Biochemist: The target is a bacterial NADPH-dependent 7-cyano-7-deazaguanine reductase: MAALTPSKTIESFPNPHPDNTYTIQFSTQEFTTLCPLTGQPDFASIHVEYCPGEKCLESKSIKQFLWSFRDEGNFHEDVTNLILNEMVRACQPKWMVVTGHFNARGGIDFIIKARHDAK

The starting binder is a nanobody: QVQLQESGGGLVQAGGSLRLSCAASGHTDSIYRMGWFRQAPGKEREFVGAIKWSDGSTSYADSVKDRFTISRDNAKNTVYLEMNNLKPEDTAVYYCAALARIPRYARYRTYLMYWGQGTQVTVSS

Co-folded model of the target and the binder:
Amino acid sequence: MAALTPSKTIESFPNPHPDNTYTIQFSTQEFTTLCPLTGQPDFASIHVEYCPGEKCLESKSIKQFLWSFRDEGNFHEDVTNLILNEMVRACQPKWMVVTGHFNARGGIDFIIKARHDAK
Amino acid sequence: QVQLQESGGGLVQAGGSLRLSCAASGHTDSIYRMGWFRQAPGKEREFVGAIKWSDGSTSYADSVKDRFTISRDNAKNTVYLEMNNLKPEDTAVYYCAALARIPRYARYRTYLMYWGQGTQVTVSS
């Protein structure tokens, strides 16, 4: 996490096993964005699971991309779907699921699950 | 781009009042919400209050809710912070901030946050 430079650019690399059907999962417990109404930080876990097609997401760029929201205001539904759509654009997976788990005051968790399937 | 210019800071005695101004310039049509944050020495920056540009609705931090009032002048693209019954713990640098729409992500409710340079408020006992 040290020396992390935020970036909206998501890099990919060729799938080394394109003849296999497999899944890749990654998550972070350190996702932060700002509440658009109050400007206060919202904290969340982001979990991503996808089945690669021709390309896989490059892990350093994923970290930089997720870190890039900390100074932006985002509603939970919007940022979860934005993350999905940007990652899908970067790697064109067979399918992908992004889950955002946002901490709410009073102990109520807010979970947003967004899915993409290739046509 | 949005540029923010604060004014109105200064020294005031406890119990007194002060009015801060923040003028916005540049691509002000993109502004969704403007507001105020503050940072005291050795502390994290904290939210003070904000106003939604479209309908004028306001929100405030609990610590200032009954003492501070945010208002706006749409013609001047200016937001104001009226601070009453000031206390020494209100001493801080006060920053104006604006949430602006992001064209690339226009279909989402996502925003860039712009900051002013800050203005010092000092409350003496």

How does it sit on the target?

Structural biologist: It has no reliably predicted position. All the structures and binding changes we discuss come from computation, not observation. Residues are numbered sequentially along each chain, without an antibody scheme.

Biochemist: Y111T changes a CDR3 tyrosine with no assignable contacts. How should it rank against the start?

Structural biologist: Below it, by prediction. The placement stays uncertain, so contacts cannot explain the loss. We keep the starting design.

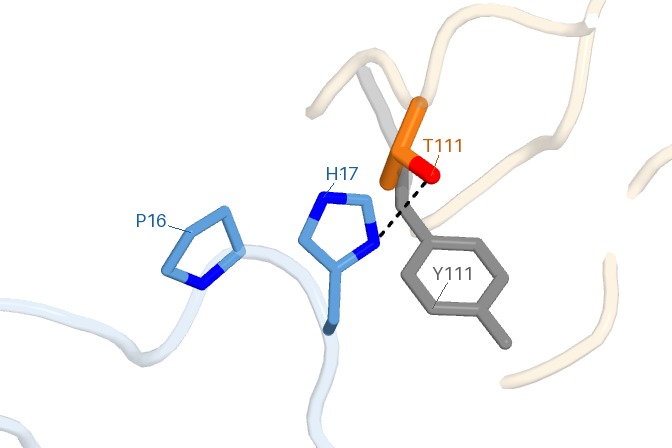
Y111T near target Pro16 and His17, with the old binder laid onto the new pose, the old side chain gray, the new one orange and target residues blue. These views use one predicted model apiece and draw its polar contacts as dashes; the text follows the consensus of the predictions, so the two can differ.

Biochemist: How does Y111F, at that same tyrosine, look for binding?

Structural biologist: Promising: predicted binding improves, making this the current lead. A defined pose emerges, with Phe111 against target Pro36 and Phe75 and its backbone hydrogen-bonded to that of target Gly73. A ring plausibly suits this nonpolar patch, though why losing the hydroxyl helps is unclear.

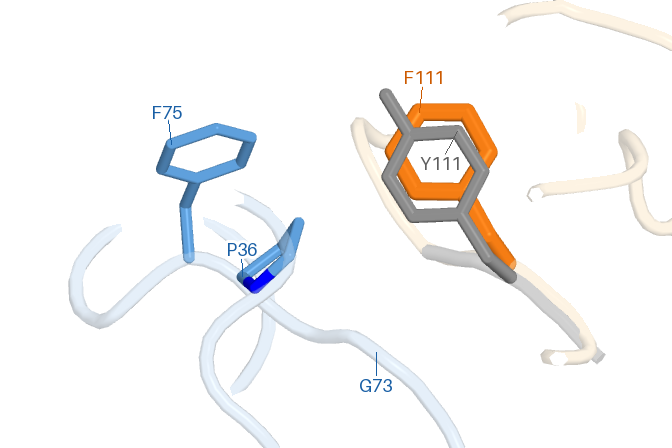
Y111F with target Pro36, Gly73 and Phe75.

Biochemist: In CDR1, Tyr32 has no consistent contact, while Arg33 hydrogen-bonds to the backbone of target Pro36 and leans on target Leu37. After Y32F/R33N, is binding more or less avid?

Structural biologist: More avid in the model, so both substitutions carry forward. Phe32 meets target Pro36, Leu37 and Phe75, and Asn33 hydrogen-bonds to the backbones of Pro36 and Leu37. Binder Met113 shifts from target Gly73 to Gly39, and framework contacts rearrange. CDR1 probably fits this loop more closely, but neither substitution can take the credit alone.

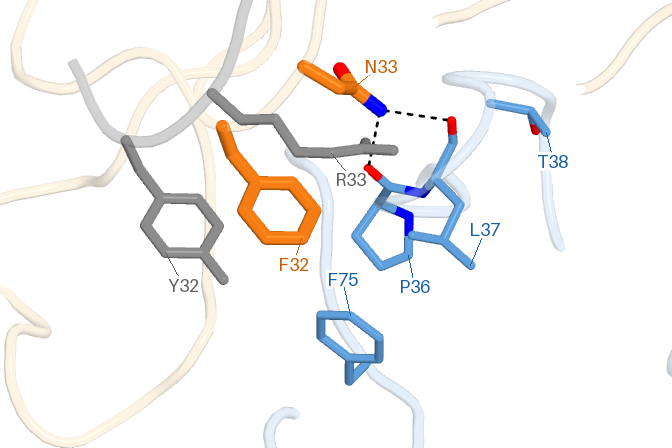
Y32F/R33N with target Pro36, Leu37, Thr38 and Phe75.

Biochemist: Arg109 in CDR3 rests on target Phe75 and Asp78, forming a salt bridge and a backbone hydrogen bond with the latter. Where should R109G rank against the current lead?

Structural biologist: Below it, as computed. Gly109 hydrogen-bonds to target Phe75 and Asp78 through its backbone, which presumably cannot replace the lost packing and charge pairing.

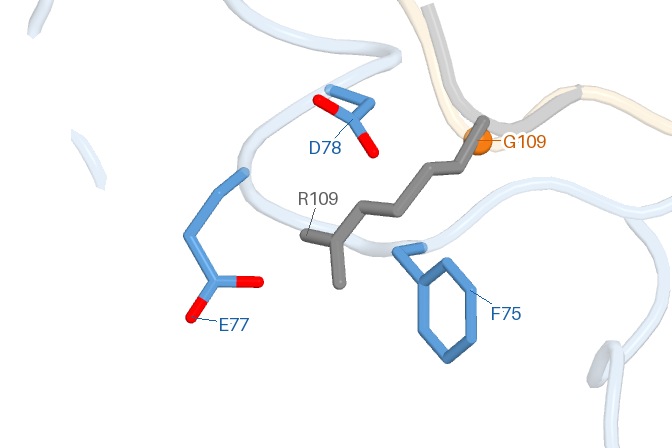
R109G with target Phe75, Glu77 and Asp78.

Biochemist: Tyr108 in CDR3 lies along a target helix at Asp78, Asn81 and Leu82, and hydrogen-bonds to Asn85. How does Y108R look?

Structural biologist: Very poor; predicted binding deteriorates sharply and the pose becomes uncertain. A flexible, charged chain probably cannot reproduce the fit of a flat ring with a polar tip.

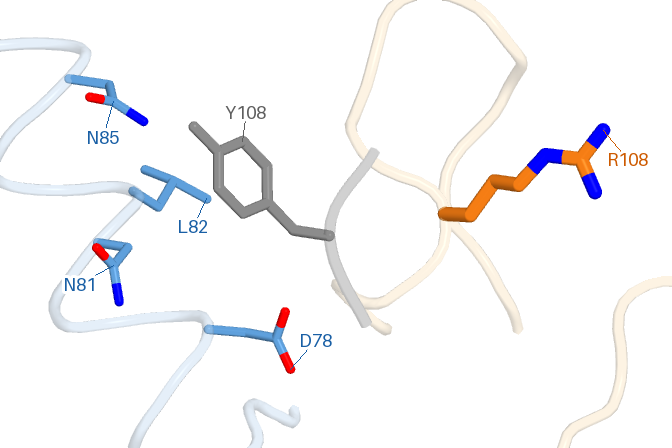
Y108R laid onto the earlier pose, with target Asp78, Asn81, Leu82 and Asn85.

Biochemist: Binder Phe32 covers target Pro36, Leu37 and Phe75. Does F32L bind more or less avidly?

Structural biologist: Much less avidly, the model suggests, and no dependable placement remains. Leucine is still hydrophobic, so the patch seems to need the ring's breadth too.

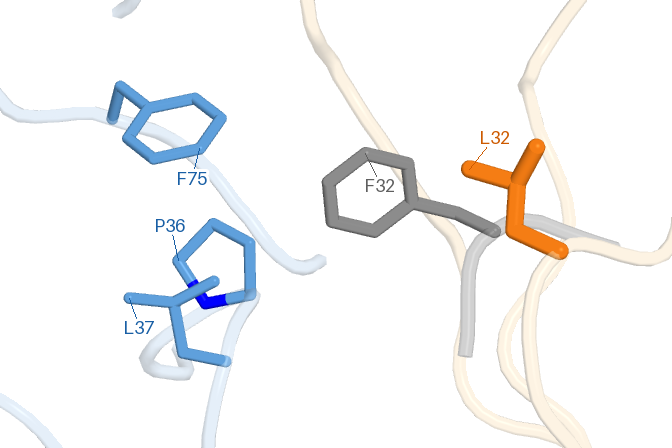
F32L with target Pro36, Leu37 and Phe75.

Biochemist: Binder Phe111 contacts target Pro36, Gly73 and Phe75. How should F111I rank?

Structural biologist: Far below the current lead in predicted binding, with the docking unresolved. A branched aliphatic chain likely cannot lie against proline and phenylalanine as a ring does.

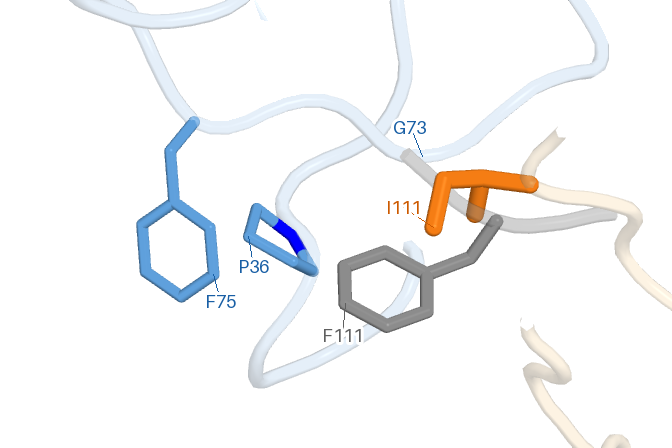
F111I laid onto the earlier pose, with target Pro36, Gly73 and Phe75.

Biochemist: Ile102 in CDR3 sits against target Glu72. How does I102N look?

Structural biologist: Very promising: computed binding improves greatly, and this becomes the current lead. Asn102 only grazes Glu72, while binder Tyr105 gains contact with target Glu86. A polar residue may be more comfortable beside a carboxylate, or the loop may settle differently; the contacts hardly explain so large a gain.

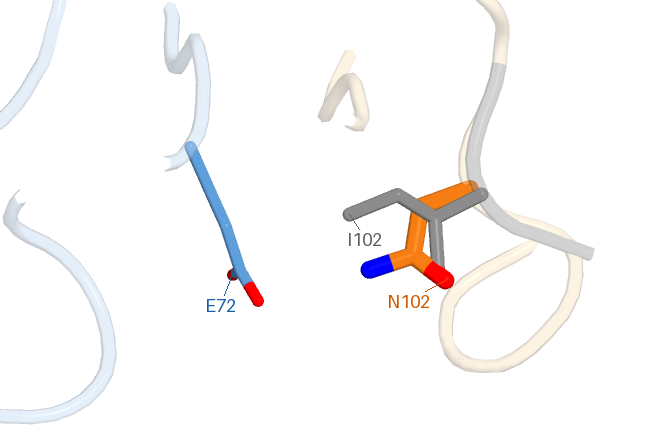
I102N with target Glu72.

Biochemist: F32V replaces the binder ring resting on target Pro36, Leu37 and Phe75. More or less avid?

Structural biologist: Far less, by prediction. Val32 makes no lasting contact and is probably too short to reach the patch. Together with leucine, that argues for an aromatic here.

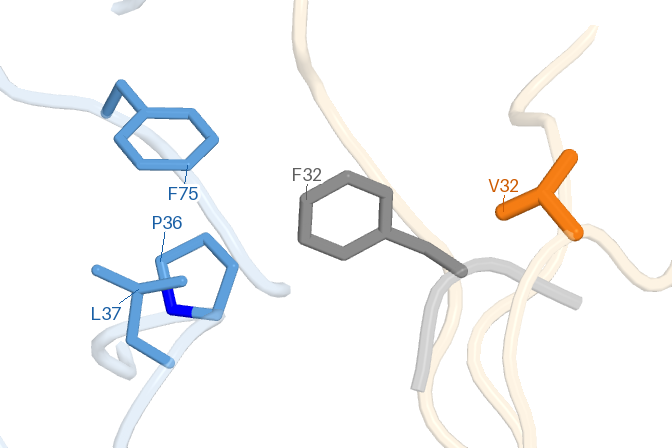
F32V with target Pro36, Leu37 and Phe75.

Biochemist: Binder Asn102 brushes target Glu72, and Arg109, still against target Phe75, now forms salt bridges with both Glu77 and Asp78. Where should N102S/R109L rank?

Structural biologist: Below the current lead, in the model. Ser102 has no regular partner. Leu109 keeps target Phe75 and the backbone bond to Asp78 but loses the salt bridges, and binder Tyr108 leaves target Asn81. Binder Thr110 gains a hydrogen bond to target Asn74. The missing charge is a plausible cause, though the substitutions are not separated.

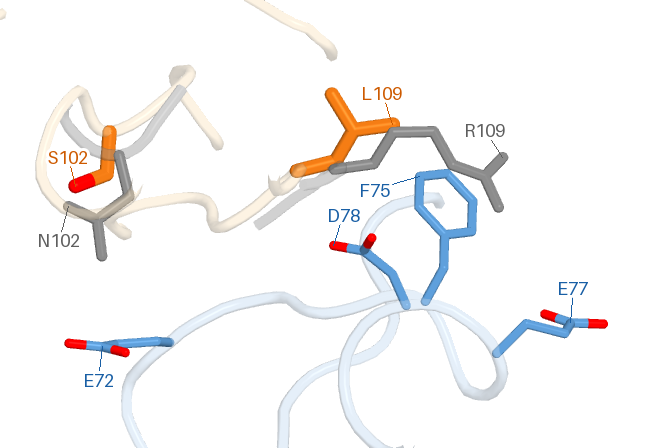
N102S/R109L with target Glu72, Phe75, Glu77 and Asp78.

Biochemist: How does F111N look, where the binder's ring meets target Pro36, Gly73 and Phe75?

Structural biologist: Very poor; expected binding drops steeply and the model cannot place the binder with confidence. A small polar amide presumably leaves that nonpolar surface uncovered.

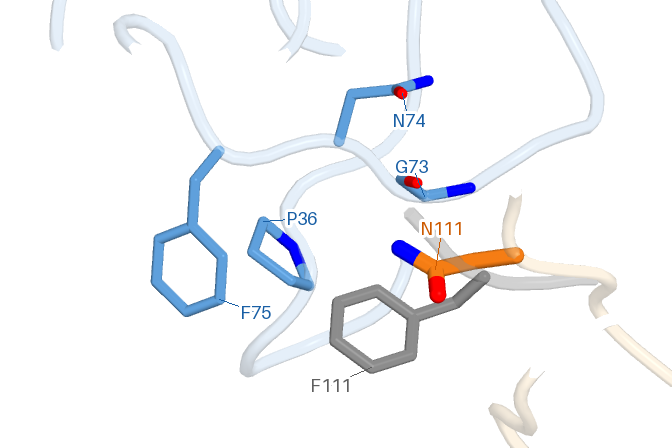
F111N laid onto the earlier pose, with target Pro36, Gly73, Asn74 and Phe75.

Biochemist: F111Y restores the original tyrosine at those same contacts. More or less avid?

Structural biologist: Apparently neither; predicted binding is about unchanged, and we keep Phe111. Tyrosine retains the packing and the backbone bond to target Gly73. The ring seems to be what counts, and phenylalanine's earlier advantage apparently depended on the surrounding sequence.

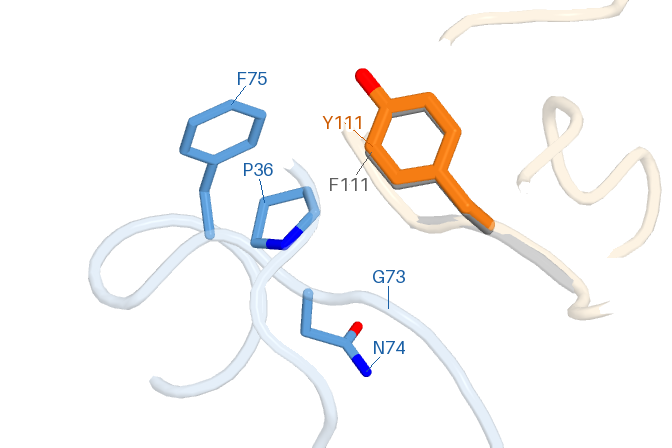
F111Y with target Pro36, Gly73, Asn74 and Phe75.

Biochemist: Leu99 in CDR3 touches target Pro36. How should L99I rank?

Structural biologist: Far below the current lead, as computed. Ile99 still touches Pro36, so the contacts offer no explanation. Branching closer to the backbone might disturb the base of the loop.

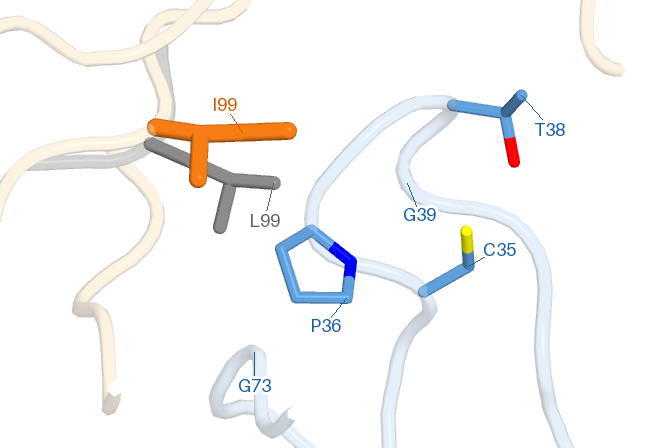
L99I with target Cys35, Pro36, Thr38, Gly39 and Gly73.

Biochemist: Binder Arg109 rests on target Phe75 and pairs with Glu77 and Asp78. How does R109Y look?

Structural biologist: Very poor; modelled binding falls a long way. Tyr109 keeps target Phe75 and the backbone bond to Asp78, but the salt bridges vanish and binder Tyr108 again loses target Asn81. Every replacement so far removes the positive charge, which these acidic residues appear to favor.

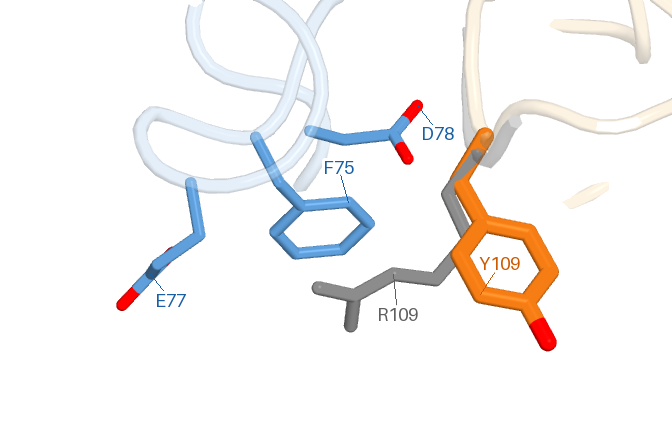
R109Y with target Phe75, Glu77 and Asp78.

Biochemist: Ala106 and Arg107 in CDR3 have no persistent target contacts. Is A106P/R107E more or less avid?

Structural biologist: Neither, it seems; predicted binding is about level, and the current lead stays. The new residues also remain clear of the target, probably why a stiffer backbone and a reversed charge are tolerated together.

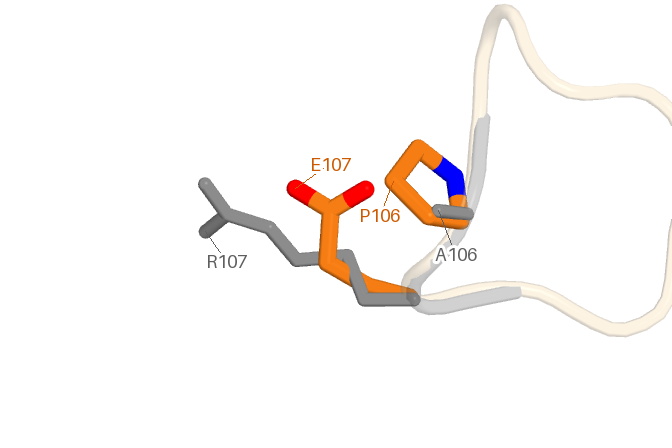
A106P/R107E, with no target residue close enough to be drawn.

Biochemist: Y108F removes the hydroxyl from the binder tyrosine that lies on target Asp78, Asn81 and Leu82 and hydrogen-bonds to Asn85. Where should it rank?

Structural biologist: Far below the current lead, by prediction. Phe108 keeps target Leu82 but otherwise meets Lys8 and Glu86, and the Asn85 bond is gone. The hydroxyl likely holds the ring in register along the helix.

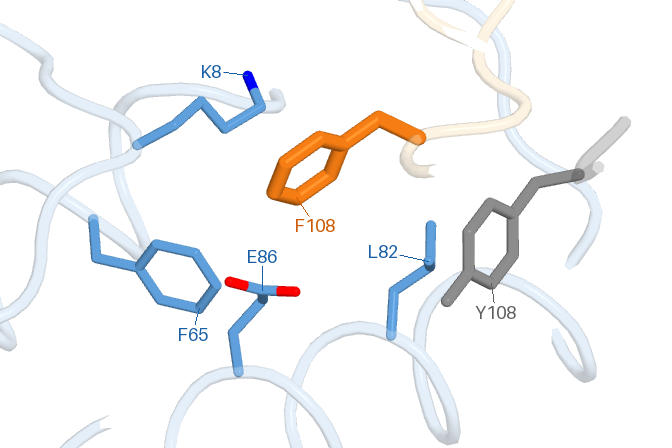
Y108F with the old binder laid onto the new pose, showing target Lys8, Phe65, Leu82 and Glu86.

Biochemist: Binder Asn33 hydrogen-bonds to the backbones of target Pro36 and Leu37 and nestles against Leu37. How does N33Q look?

Structural biologist: Very poor; computed binding is much weaker. Gln33 only skims Pro36, and binder Phe32 loses target Pro36 and Phe75. The extra methylene probably misplaces the amide and dislodges the neighboring ring.

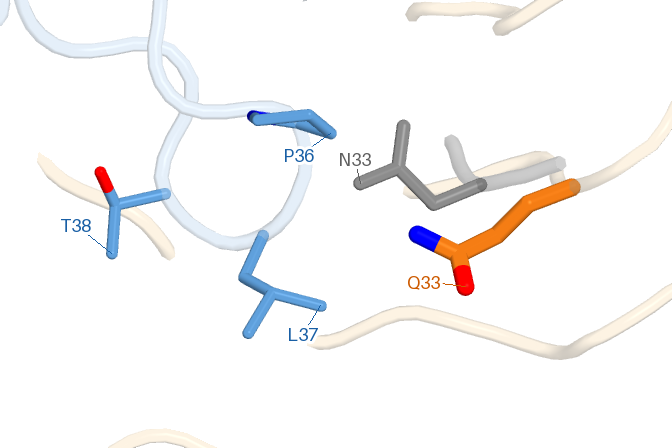
N33Q with target Pro36, Leu37 and Thr38.

Biochemist: R109Y/F111V changes both the binder arginine paired with target Glu77 and Asp78 and the ring on target Pro36, Gly73 and Phe75. More or less avid?

Structural biologist: Much less avid in the prediction, with no trustworthy pose. R109Y is already damaging alone, so valine's share is unknown, although the result fits the other non-aromatic replacements at 111.

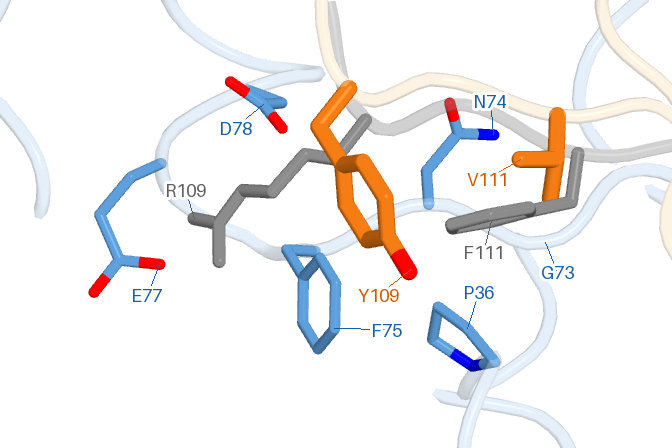
R109Y/F111V with target Pro36, Gly73, Asn74, Phe75, Glu77 and Asp78.

Biochemist: Which design comes out best overall?

Structural biologist: The one carrying Y32F/R33N/I102N/Y111F, predicted to bind far better than the start, with a confidently modelled interface: QVQLQESGGGLVQAGGSLRLSCAASGHTDSIFNMGWFRQAPGKEREFVGAIKWSDGSTSYADSVKDRFTISRDNAKNTVYLEMNNLKPEDTAVYYCAALARNPRYARYRTFLMYWGQGTQVTVSS

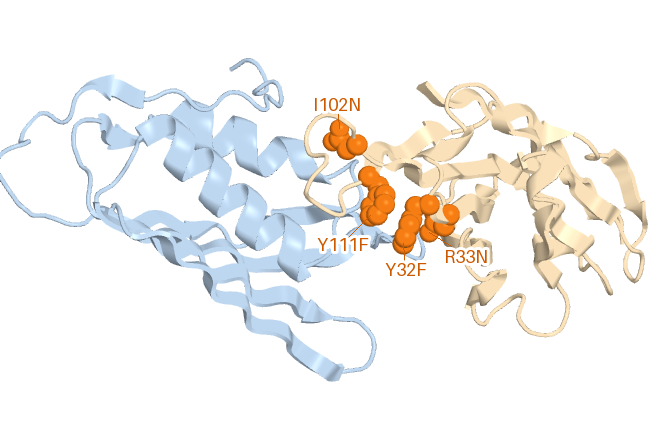
The whole final complex, with the target pale blue, the binder pale orange and the side chains that differ from the start as orange spheres.

Biochemist: So what does this target want from a binder?

Structural biologist: The predictions favor aromatic rings on the patch formed by target Pro36 and Phe75: phenylalanine at binder position 32, and phenylalanine or tyrosine at 111. Beside them they favor a short amide, Asn33, bonding to the target loop's backbone, and Leu99 against Pro36. On the target helix they favor Tyr108 reaching Asn85 and a positive Arg109 facing Glu77 and Asp78. At binder position 102, near target Glu72, asparagine is preferred to isoleucine, while 106 and 107 appear to have some freedom.

They disfavor non-aromatic residues at 32 and 111 and uncharged ones at 109. Even conservative-looking changes deserve caution: lengthening Asn33, moving the branch of Leu99 or removing the hydroxyl of Tyr108 each carries a large predicted cost.